# Side-chain replacements in a nanobody against a Bacillales phosphatase domain protein

Our target was a phosphotyrosine protein phosphatase I domain-containing protein from Bacillales.

Target sequence: MKILFVCTDNFTRSVIAEFCMKKYLKITNNNSVRVASSGIRANSDISKYSSIHFEIMEELDIDTSDFKRTQFDETFFEEFNVIIGMSELHKDYIKQHYNRDIFLFNEVLDGQKTPVNISSPDSDDFLEQMNQLVRYIENSVPNLLKNLEKVEYSLSTKTVNRSSSLK

Starting nanobody, numbered sequentially rather than by an antibody scheme: QWQLVESGGGLVQAGGSLRLSCTASGFTGDIRSMAWYRQTAGNEREWVAYIFPGGLILYAKSVKGRFTISRDNAKNTVYLQMNSLKPEDTAVYYCATRVREGGGKGKKHWGQGTPVTVSS

In silico complex, binder last:
Amino acid sequence: MKILFVCTDNFTRSVIAEFCMKKYLKITNNNSVRVASSGIRANSDISKYSSIHFEIMEELDIDTSDFKRTQFDETFFEEFNVIIGMSELHKDYIKQHYNRDIFLFNEVLDGQKTPVNISSPDSDDFLEQMNQLVRYIENSVPNLLKNLEKVEYSLSTKTVNRSSSLK
Amino acid sequence: QWQLVESGGGLVQAGGSLRLSCTASGFTGDIRSMAWYRQTAGNEREWVAYIFPGGLILYAKSVKGRFTISRDNAKNTVYLQMNSLKPEDTAVYYCATRVREGGGKGKKHWGQGTPVTVSS
Repeated sequence: MKILFVCTDNFTRSVIAEFCMKKYLKITNNNSVRVASSGIRANSDISKYSSIHFEIMEELDIDTSDFKRTQFDETFFEEFNVIIGMSELHKDYIKQHYNRDIFLFNEVLDGQKTPVNISSPDSDDFLEQMNQLVRYIENSVPNLLKNLEKVEYSLSTKTVNRSSSLK
Repeated sequence: QWQLVESGGGLVQAGGSLRLSCTASGFTGDIRSMAWYRQTAGNEREWVAYIFPGGLILYAKSVKGRFTISRDNAKNTVYLQMNSLKPEDTAVYYCATRVREGGGKGKKHWGQGTPVTVSS
């Protein structure tokens, strides 16, 4: 199974998801799952961002040394079996620009179409909210993977059914 | 050889205060973060407070407003001022530091721990 997490800039939410999952796969000796992340506007979004989530991940023994900011590309639909957006904004963008459906992180996790939240860097409690975000994603990864394995099985049995009977 | 030496633990009544200190010495790499963790019997070590590179500070929700972490970079010493102590703060408190050698990933190092008991 090849999983791609997608957010806007590929700097915060999708990166946390990628590297939290990579750590989980490593500690559970799972060699059958591959994970990456990308952003729908990664090339054009050079705004000033806090990198504190990388330090938080380091303190949780999450290795981010492979991090590479990556622009989403339509070839990823062929490369990855499962593509997961962090919010409905990402799902809607993908539907609008590529006419493809993707799952949401919380939709896979617990059936809710809620976004994985990110606070403004200017908020008074930004550091605490970022720590809560990293820990939320890290704690969600085992159940997310379990549920993704169920979804991949369902997609595998439905691949013949997606034959888009043109009439 | 490197050392992390904690001190300041002990027995205190609820509502009281303690000040823990931890001095890092003998490391050959760049000391990045310094932190306090605590552990109760039968549980995993839980994070209490961090000082990140650049001086940003993060507290666990259960201690915010009561505990204050500070760092003397010249002495490689981290302090934890614990005020308004509660019986649930009873734990073994561990100093931790992350040390980076060269440009690689930092490695976490632990002290041996200092017991804190808060009696009701």

Every structure here was predicted, and every effect came from comparing computed interfaces, not from measurement.

## Design 1: Pro53Lys

We began in the binder's CDR2, where Pro53Lys weakened predicted binding. A rigid proline gave way to a flexible, positive lysine, but neither version could be placed reliably on the target, so contacts offered no explanation. The starting nanobody remained the current lead.

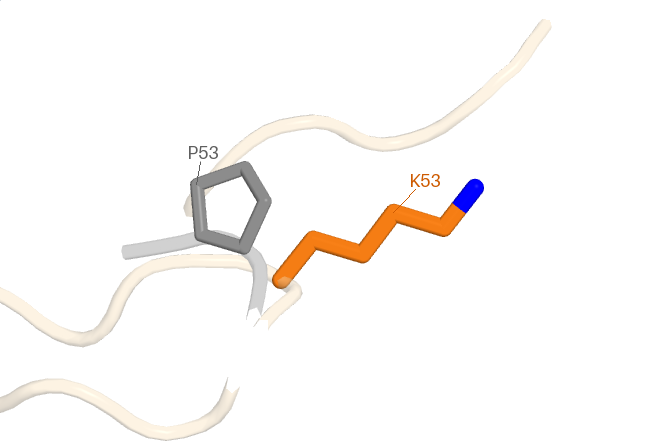
Pro53Lys, with the old binder laid onto the new pose, the old side chain gray and the new orange; target residues, blue in other close-ups, were too distant to draw. Dashes in these pictures mark polar contacts in a single prediction; the text follows the consensus of the predictions, so the two can differ.

## Design 2: Phe52Ile/Arg98Lys

Relative to the current lead, Phe52Ile/Arg98Lys weakened the modelled association. The binder lost an aromatic ring in CDR2 and traded a guanidinium group for an amine in CDR3. With its placement uncertain before and after, we could blame neither replacement individually.

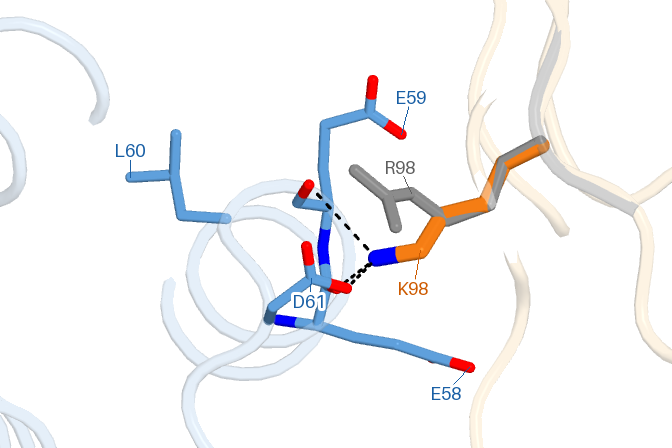
Arg98Lys near target Glu58, Glu59, Leu60 and Asp61, with the old binder laid onto the new pose.

## Design 3: Phe52Tyr

For Phe52Tyr, predicted affinity declined from the current lead. This time the binder kept its ring and gained only a hydroxyl. There was still no dependable pose to tell us why that hurt.

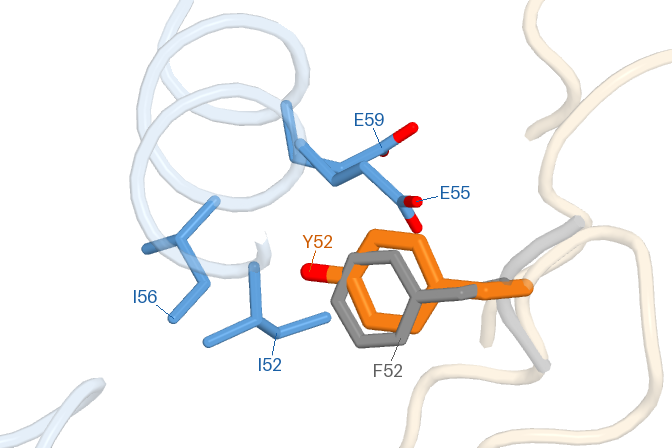
Phe52Tyr with target Ile52, Glu55, Ile56 and Glu59.

## Design 4: Ser33Thr/Gly104Arg

The binder with Ser33Thr/Gly104Arg was predicted to outbind the current lead. Now we had a pose worth reading. In CDR1, Thr33 hydrogen-bonded to target Glu59 and packed against it, while Arg104 in CDR3 only grazed target Glu58.

Threonine's extra methyl may have steadied its hydroxyl, and arginine's charge may have suited the acidic surface. The two arrived together, so neither could take the credit alone, and both were carried forward.

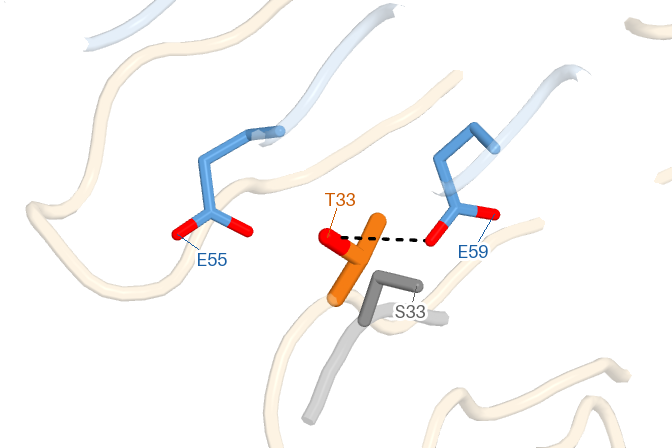
Ser33Thr beside target Glu55 and Glu59.

## Design 5: Lys105Pro

When we examined Lys105Pro, the result was a predicted gain in binding over the current lead. The CDR3 lysine had merely brushed target Glu58 and Asp63, whereas proline rested against both, and against Asp61. Elsewhere, binder Phe52 gained packing with target Ile56, and binder Arg98 a hydrogen bond to the backbone of target Glu59.

Notice that removing a positive charge helped, even among acidic residues. Perhaps proline stiffened the loop in a shape that fitted. Pro105 joined the current lead.

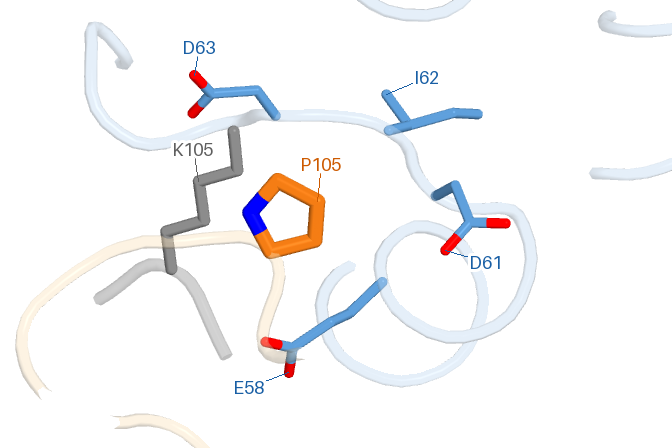
Lys105Pro with target Glu58, Asp61, Ile62 and Asp63.

## Design 6: Arg98His/Gly106Lys

Arg98His/Gly106Lys greatly weakened predicted binding. Binder Arg98 had formed salt bridges with target Glu59 and Asp61, while packing against Glu58 and Glu59 and hydrogen-bonding to their backbone. Binder Gly106 had bonded to target Glu58 through its own backbone.

The variant had no trustworthy pose. A shorter, mostly neutral histidine probably could not sustain that network, though the new lysine may also have interfered.

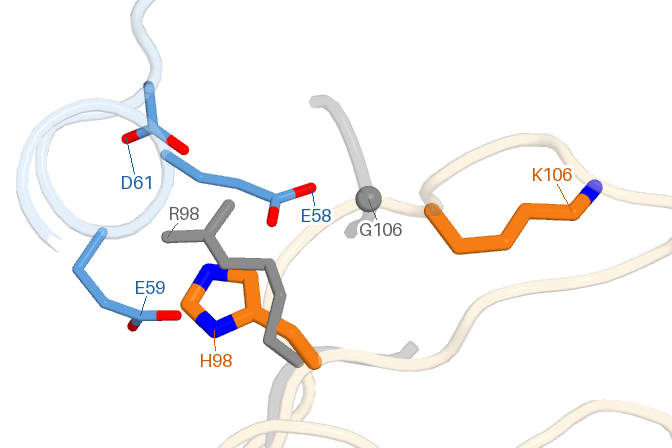
Arg98His/Gly106Lys laid onto the earlier pose, with target Glu58, Glu59 and Asp61.

## Design 7: Lys108Arg

Relative to the current lead, Lys108Arg strengthened the predicted association. The CDR3 lysine had made a salt bridge with target Glu59. Arginine kept it, added another with target Asp61, and hydrogen-bonded to the Glu59 backbone.

The charge was unchanged, so the benefit likely came from geometry: a broad guanidinium group can reach more partners than lysine's amine. This replacement was kept.

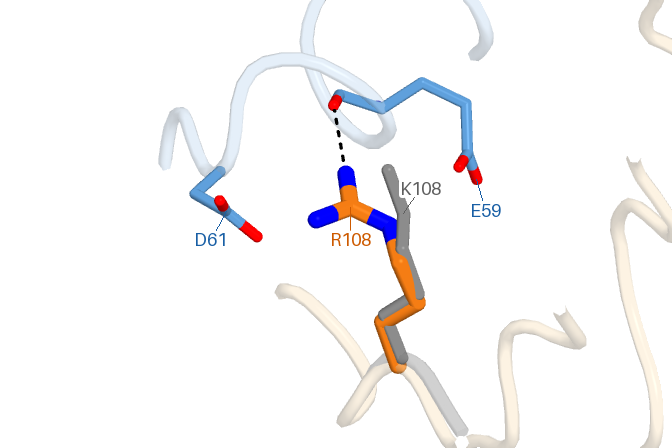
Lys108Arg beside target Glu59 and Asp61.

## Design 8: Phe52Met

With Phe52Met, computed affinity fell below that of the current lead. The binder's ring had lain against target Ile52, Glu55 and Ile56; methionine gave up Ile52 and reached Glu59 instead.

Its neighbours shifted too. Binder Gly54 gained a backbone hydrogen bond to target Glu55, and binder Leu56 met target Ile56 and Leu127. But binder Tyr50 lost target Glu59, and binder Leu58 lost target Leu127 and Glu128. The new contacts apparently did not repay those losses.

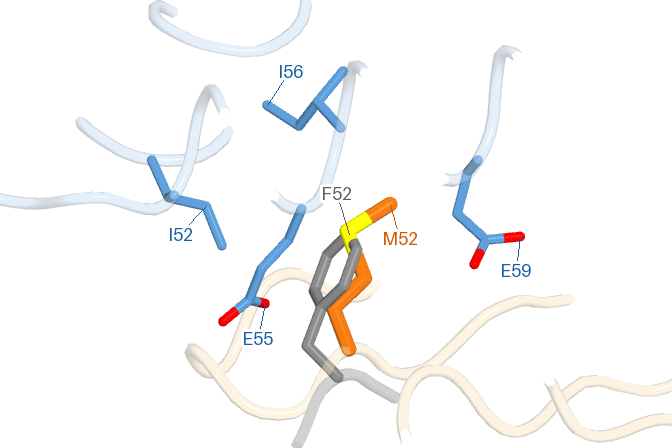
Phe52Met among target Ile52, Glu55, Ile56 and Glu59.

## Design 9: Arg100Lys/Gly106Val

The binder with Arg100Lys/Gly106Val was predicted to fall far short of the current lead. In CDR3, Arg100 had formed a salt bridge with target Glu58, while lysine found no lasting partner. Valine leaned on that same glutamate but lacked glycine's backbone hydrogen bond.

Binder Arg32 picked up a salt bridge to target Glu58, yet binder Phe52, Pro53 and Pro105 lost their packing with target Ile56, Glu55 and Asp63, respectively. Either replacement could have loosened the fit.

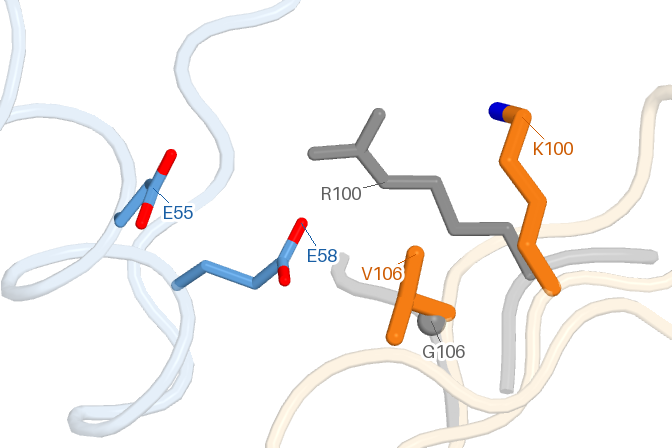
Arg100Lys/Gly106Val with target Glu55 and Glu58.

## Design 10: Leu56Trp/Arg98Ser

For Leu56Trp/Arg98Ser, the result was a large loss in modelled binding, and no reliable pose remained. Binder Leu56 had packed against target Ile52, where tryptophan may have been too bulky. Serine, meanwhile, had neither the reach nor the charge with which binder Arg98 had held target Glu59 and Asp61.

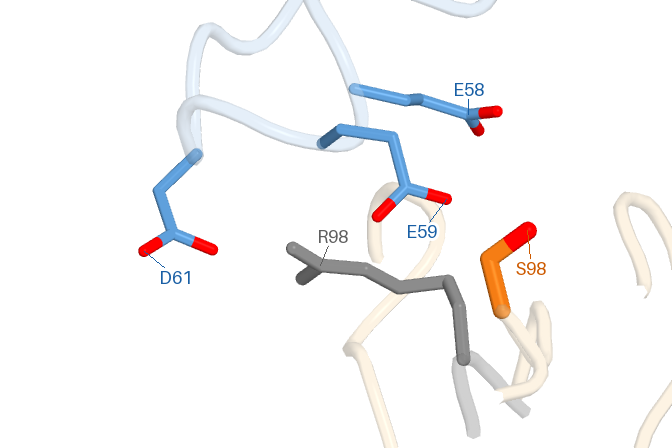
Arg98Ser with target Glu58, Glu59 and Asp61.

## Design 11: Phe52Ile/Leu56Phe

Phe52Ile/Leu56Phe sharply weakened predicted binding. In effect, the aromatic ring moved along CDR2. The new isoleucine kept contact with target Ile52 but not Glu55 or Ile56, while the new phenylalanine retained target Ile52 and added Leu127. Binder Leu58 gained target Ile56 and lost Glu128. It seemed that a ring at binder position 56 could not stand in for one at 52.

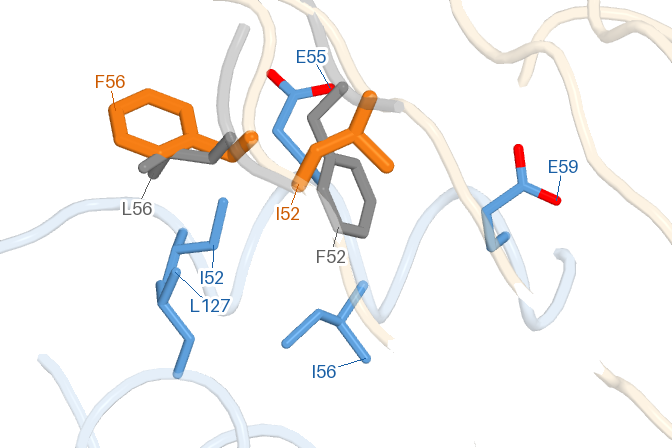
Phe52Ile/Leu56Phe with target Ile52, Glu55, Ile56, Glu59 and Leu127.

## Design 12: Arg98Tyr

Relative to the current lead, Arg98Tyr greatly weakened the computed association. Here binder position 98 changed alone, and that was enough to leave the pose unresolved. Tyrosine is large and can donate a hydrogen bond, but it cannot form salt bridges with target Glu59 and Asp61. Arginine's charge and shape probably mattered more than its bulk.

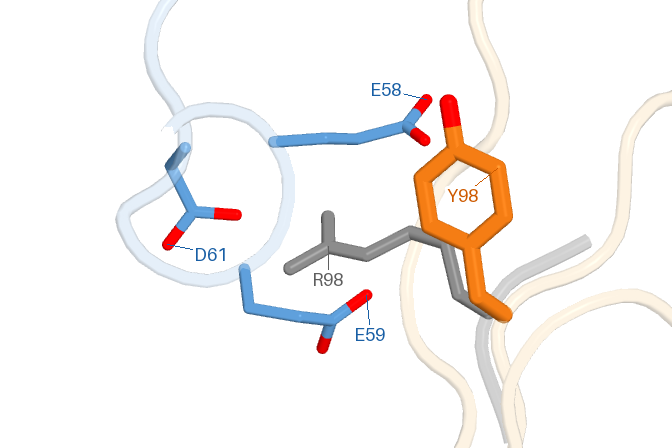
Arg98Tyr laid onto the earlier pose, with target Glu58, Glu59 and Asp61.

## Design 13: Tyr50Phe/Gly106Ser

Predicted affinity for Tyr50Phe/Gly106Ser dropped steeply from the current lead. Yet the ring at binder position 50 still lay against target Glu59. Serine packed against target Glu58 and hydrogen-bonded to it, in place of glycine's backbone bond, and binder Arg32 gained a salt bridge there.

These contacts did not explain the drop. The missing hydroxyl or the loss of glycine's backbone freedom might have been responsible.

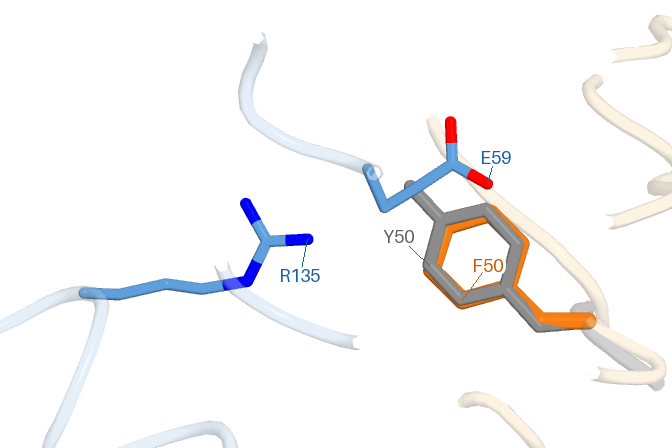
Tyr50Phe with target Glu59 and Arg135.

## Design 14: Arg100Lys

The binder with Arg100Lys was expected to underperform the current lead by a wide margin. The salt bridge to target Glu58 vanished, as did binder Gly106's hydrogen bond to that residue. Binder Phe52 and Arg98 also lost packing with target Ile56 and Glu59, respectively.

So this half of design 9 was damaging by itself. Arginine's reach may have braced the surrounding interface in a way that charge alone could not.

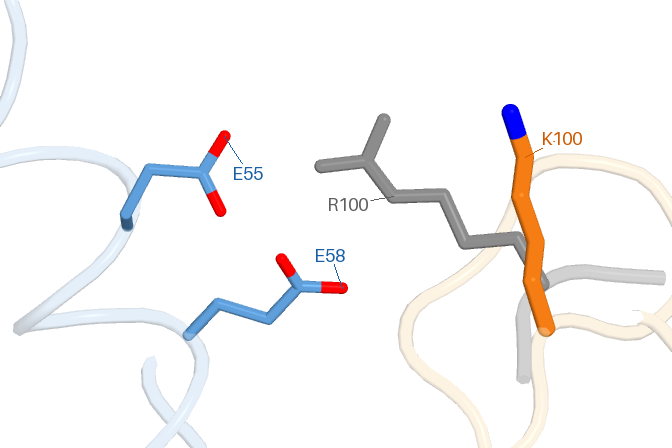
Arg100Lys with target Glu55 and Glu58.

## Design 15: Pro105Ile

When we turned to Pro105Ile, we found a large predicted loss in binding. Binder Pro105 had nestled against target Glu58, Asp61, Ile62 and Asp63; with isoleucine, no convincing pose emerged. Both a charged and a hydrophobic side chain had now done worse here, which suggested that proline's compact ring and constrained backbone were what counted.

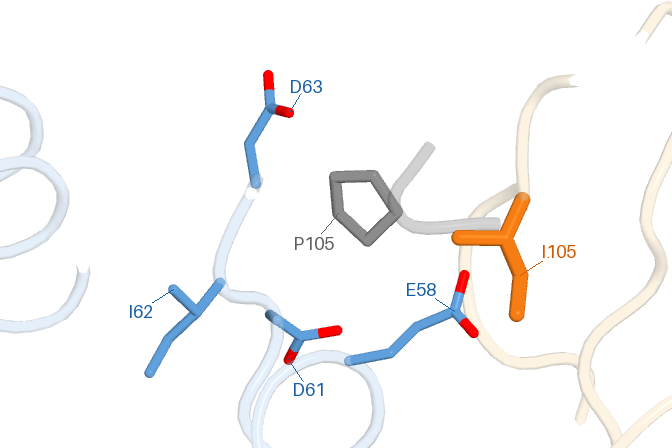
Pro105Ile laid onto the earlier pose, with target Glu58, Asp61, Ile62 and Asp63.

## Design 16: Tyr50Val/Phe52Asp

Tyr50Val/Phe52Asp severely weakened modelled binding, and the binder could no longer be placed with confidence. Gone were the CDR2 rings that had covered target Ile52, Glu55, Ile56 and Glu59. Aspartate also brought negative charge toward those glutamates, so lost packing and repulsion were both plausible causes.

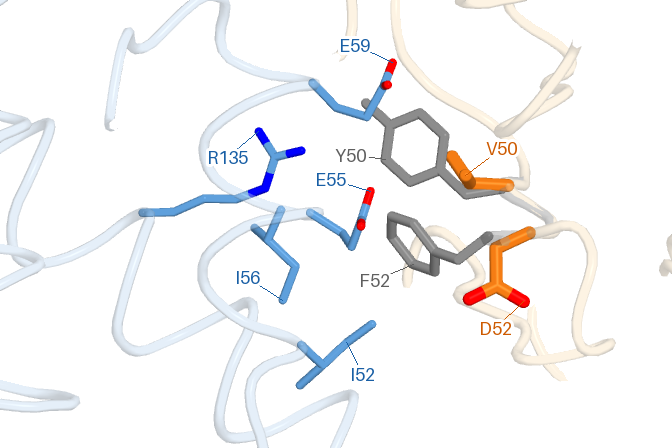
Tyr50Val/Phe52Asp laid onto the earlier pose, with target Ile52, Glu55, Ile56, Glu59 and Arg135.

## Design 17: Thr33Ile/Arg98Tyr

Against the current lead, Thr33Ile/Arg98Tyr left the predicted association far weaker and the pose uncertain. Isoleucine lacked a hydroxyl to take over binder Thr33's hydrogen bond with target Glu59. But Arg98Tyr had already been very costly alone, so we learned little about position 33 itself.

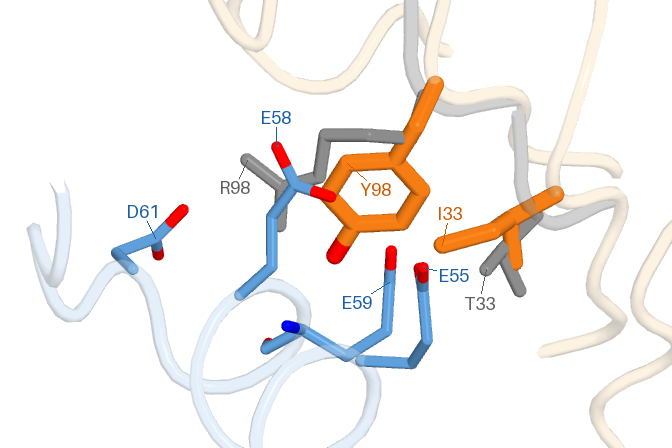
Thr33Ile/Arg98Tyr laid onto the earlier pose, with target Glu55, Glu58, Glu59 and Asp61.

## Design 18: Arg104Lys

The binder with Arg104Lys roughly matched the current lead in predicted binding. Arginine had only skimmed target Glu58, Asp63, Thr64 and Ser65, and lysine skimmed all but Thr64. With no close interaction to preserve, either positive side chain apparently served. The current lead kept Arg104.

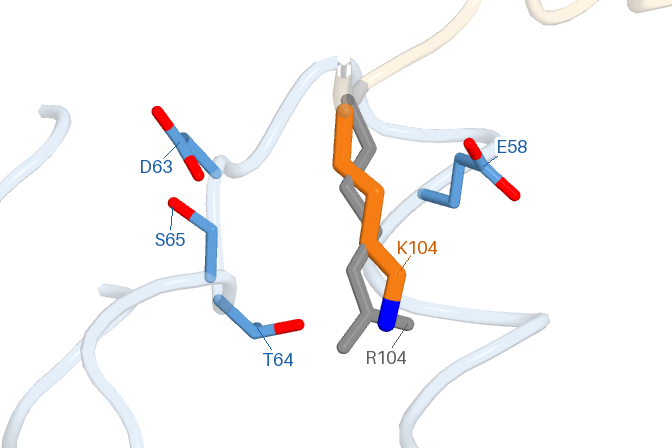
Arg104Lys near target Glu58, Asp63, Thor64 and Ser65.

## What the predictions favored

The best of the series was design 7, carrying Ser33Thr/Gly104Arg/Lys105Pro/Lys108Arg. Its predicted binding was far better than the start's, although confidence in its interface was only moderate.

Its sequence: QWQLVESGGGLVQAGGSLRLSCTASGFTGDIRTMAWYRQTAGNEREWVAYIFPGGLILYAKSVKGRFTISRDNAKNTVYLQMNSLKPEDTAVYYCATRVREGGRPGKRHWGQGTPVTVSS

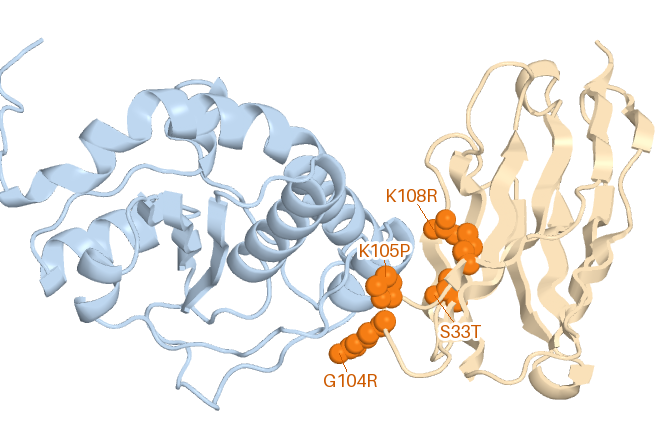
The whole final complex, with the target pale blue, the binder pale orange and the side chains that differ from the start as orange spheres.

So what did this target want? At its acidic patch of Glu58, Glu59 and Asp61, the predictions favored arginine at binder positions 98, 100 and 108, with proline at 105. They also favored phenylalanine at binder position 52, lying across the target's helical Ile52, Glu55 and Ile56. Single replacements supported each of these choices.

Binder Thr33 and Tyr50 against target Glu59, binder Leu56 against target Ile52, and binder Gly106 beside target Glu58 looked worth keeping, though none was changed alone. Further modelled support went untested, including salt bridges from binder Arg32 and Lys64 to target Glu55 and Glu128, respectively.

The predictions argued against neutral residues at binder position 98, against removing the rings at 52 and 105, and against treating lysine as arginine's equal. That exchange was tolerated only at the loosely engaged position 104; where arginine held the target's carboxylates, keeping the charge was not enough.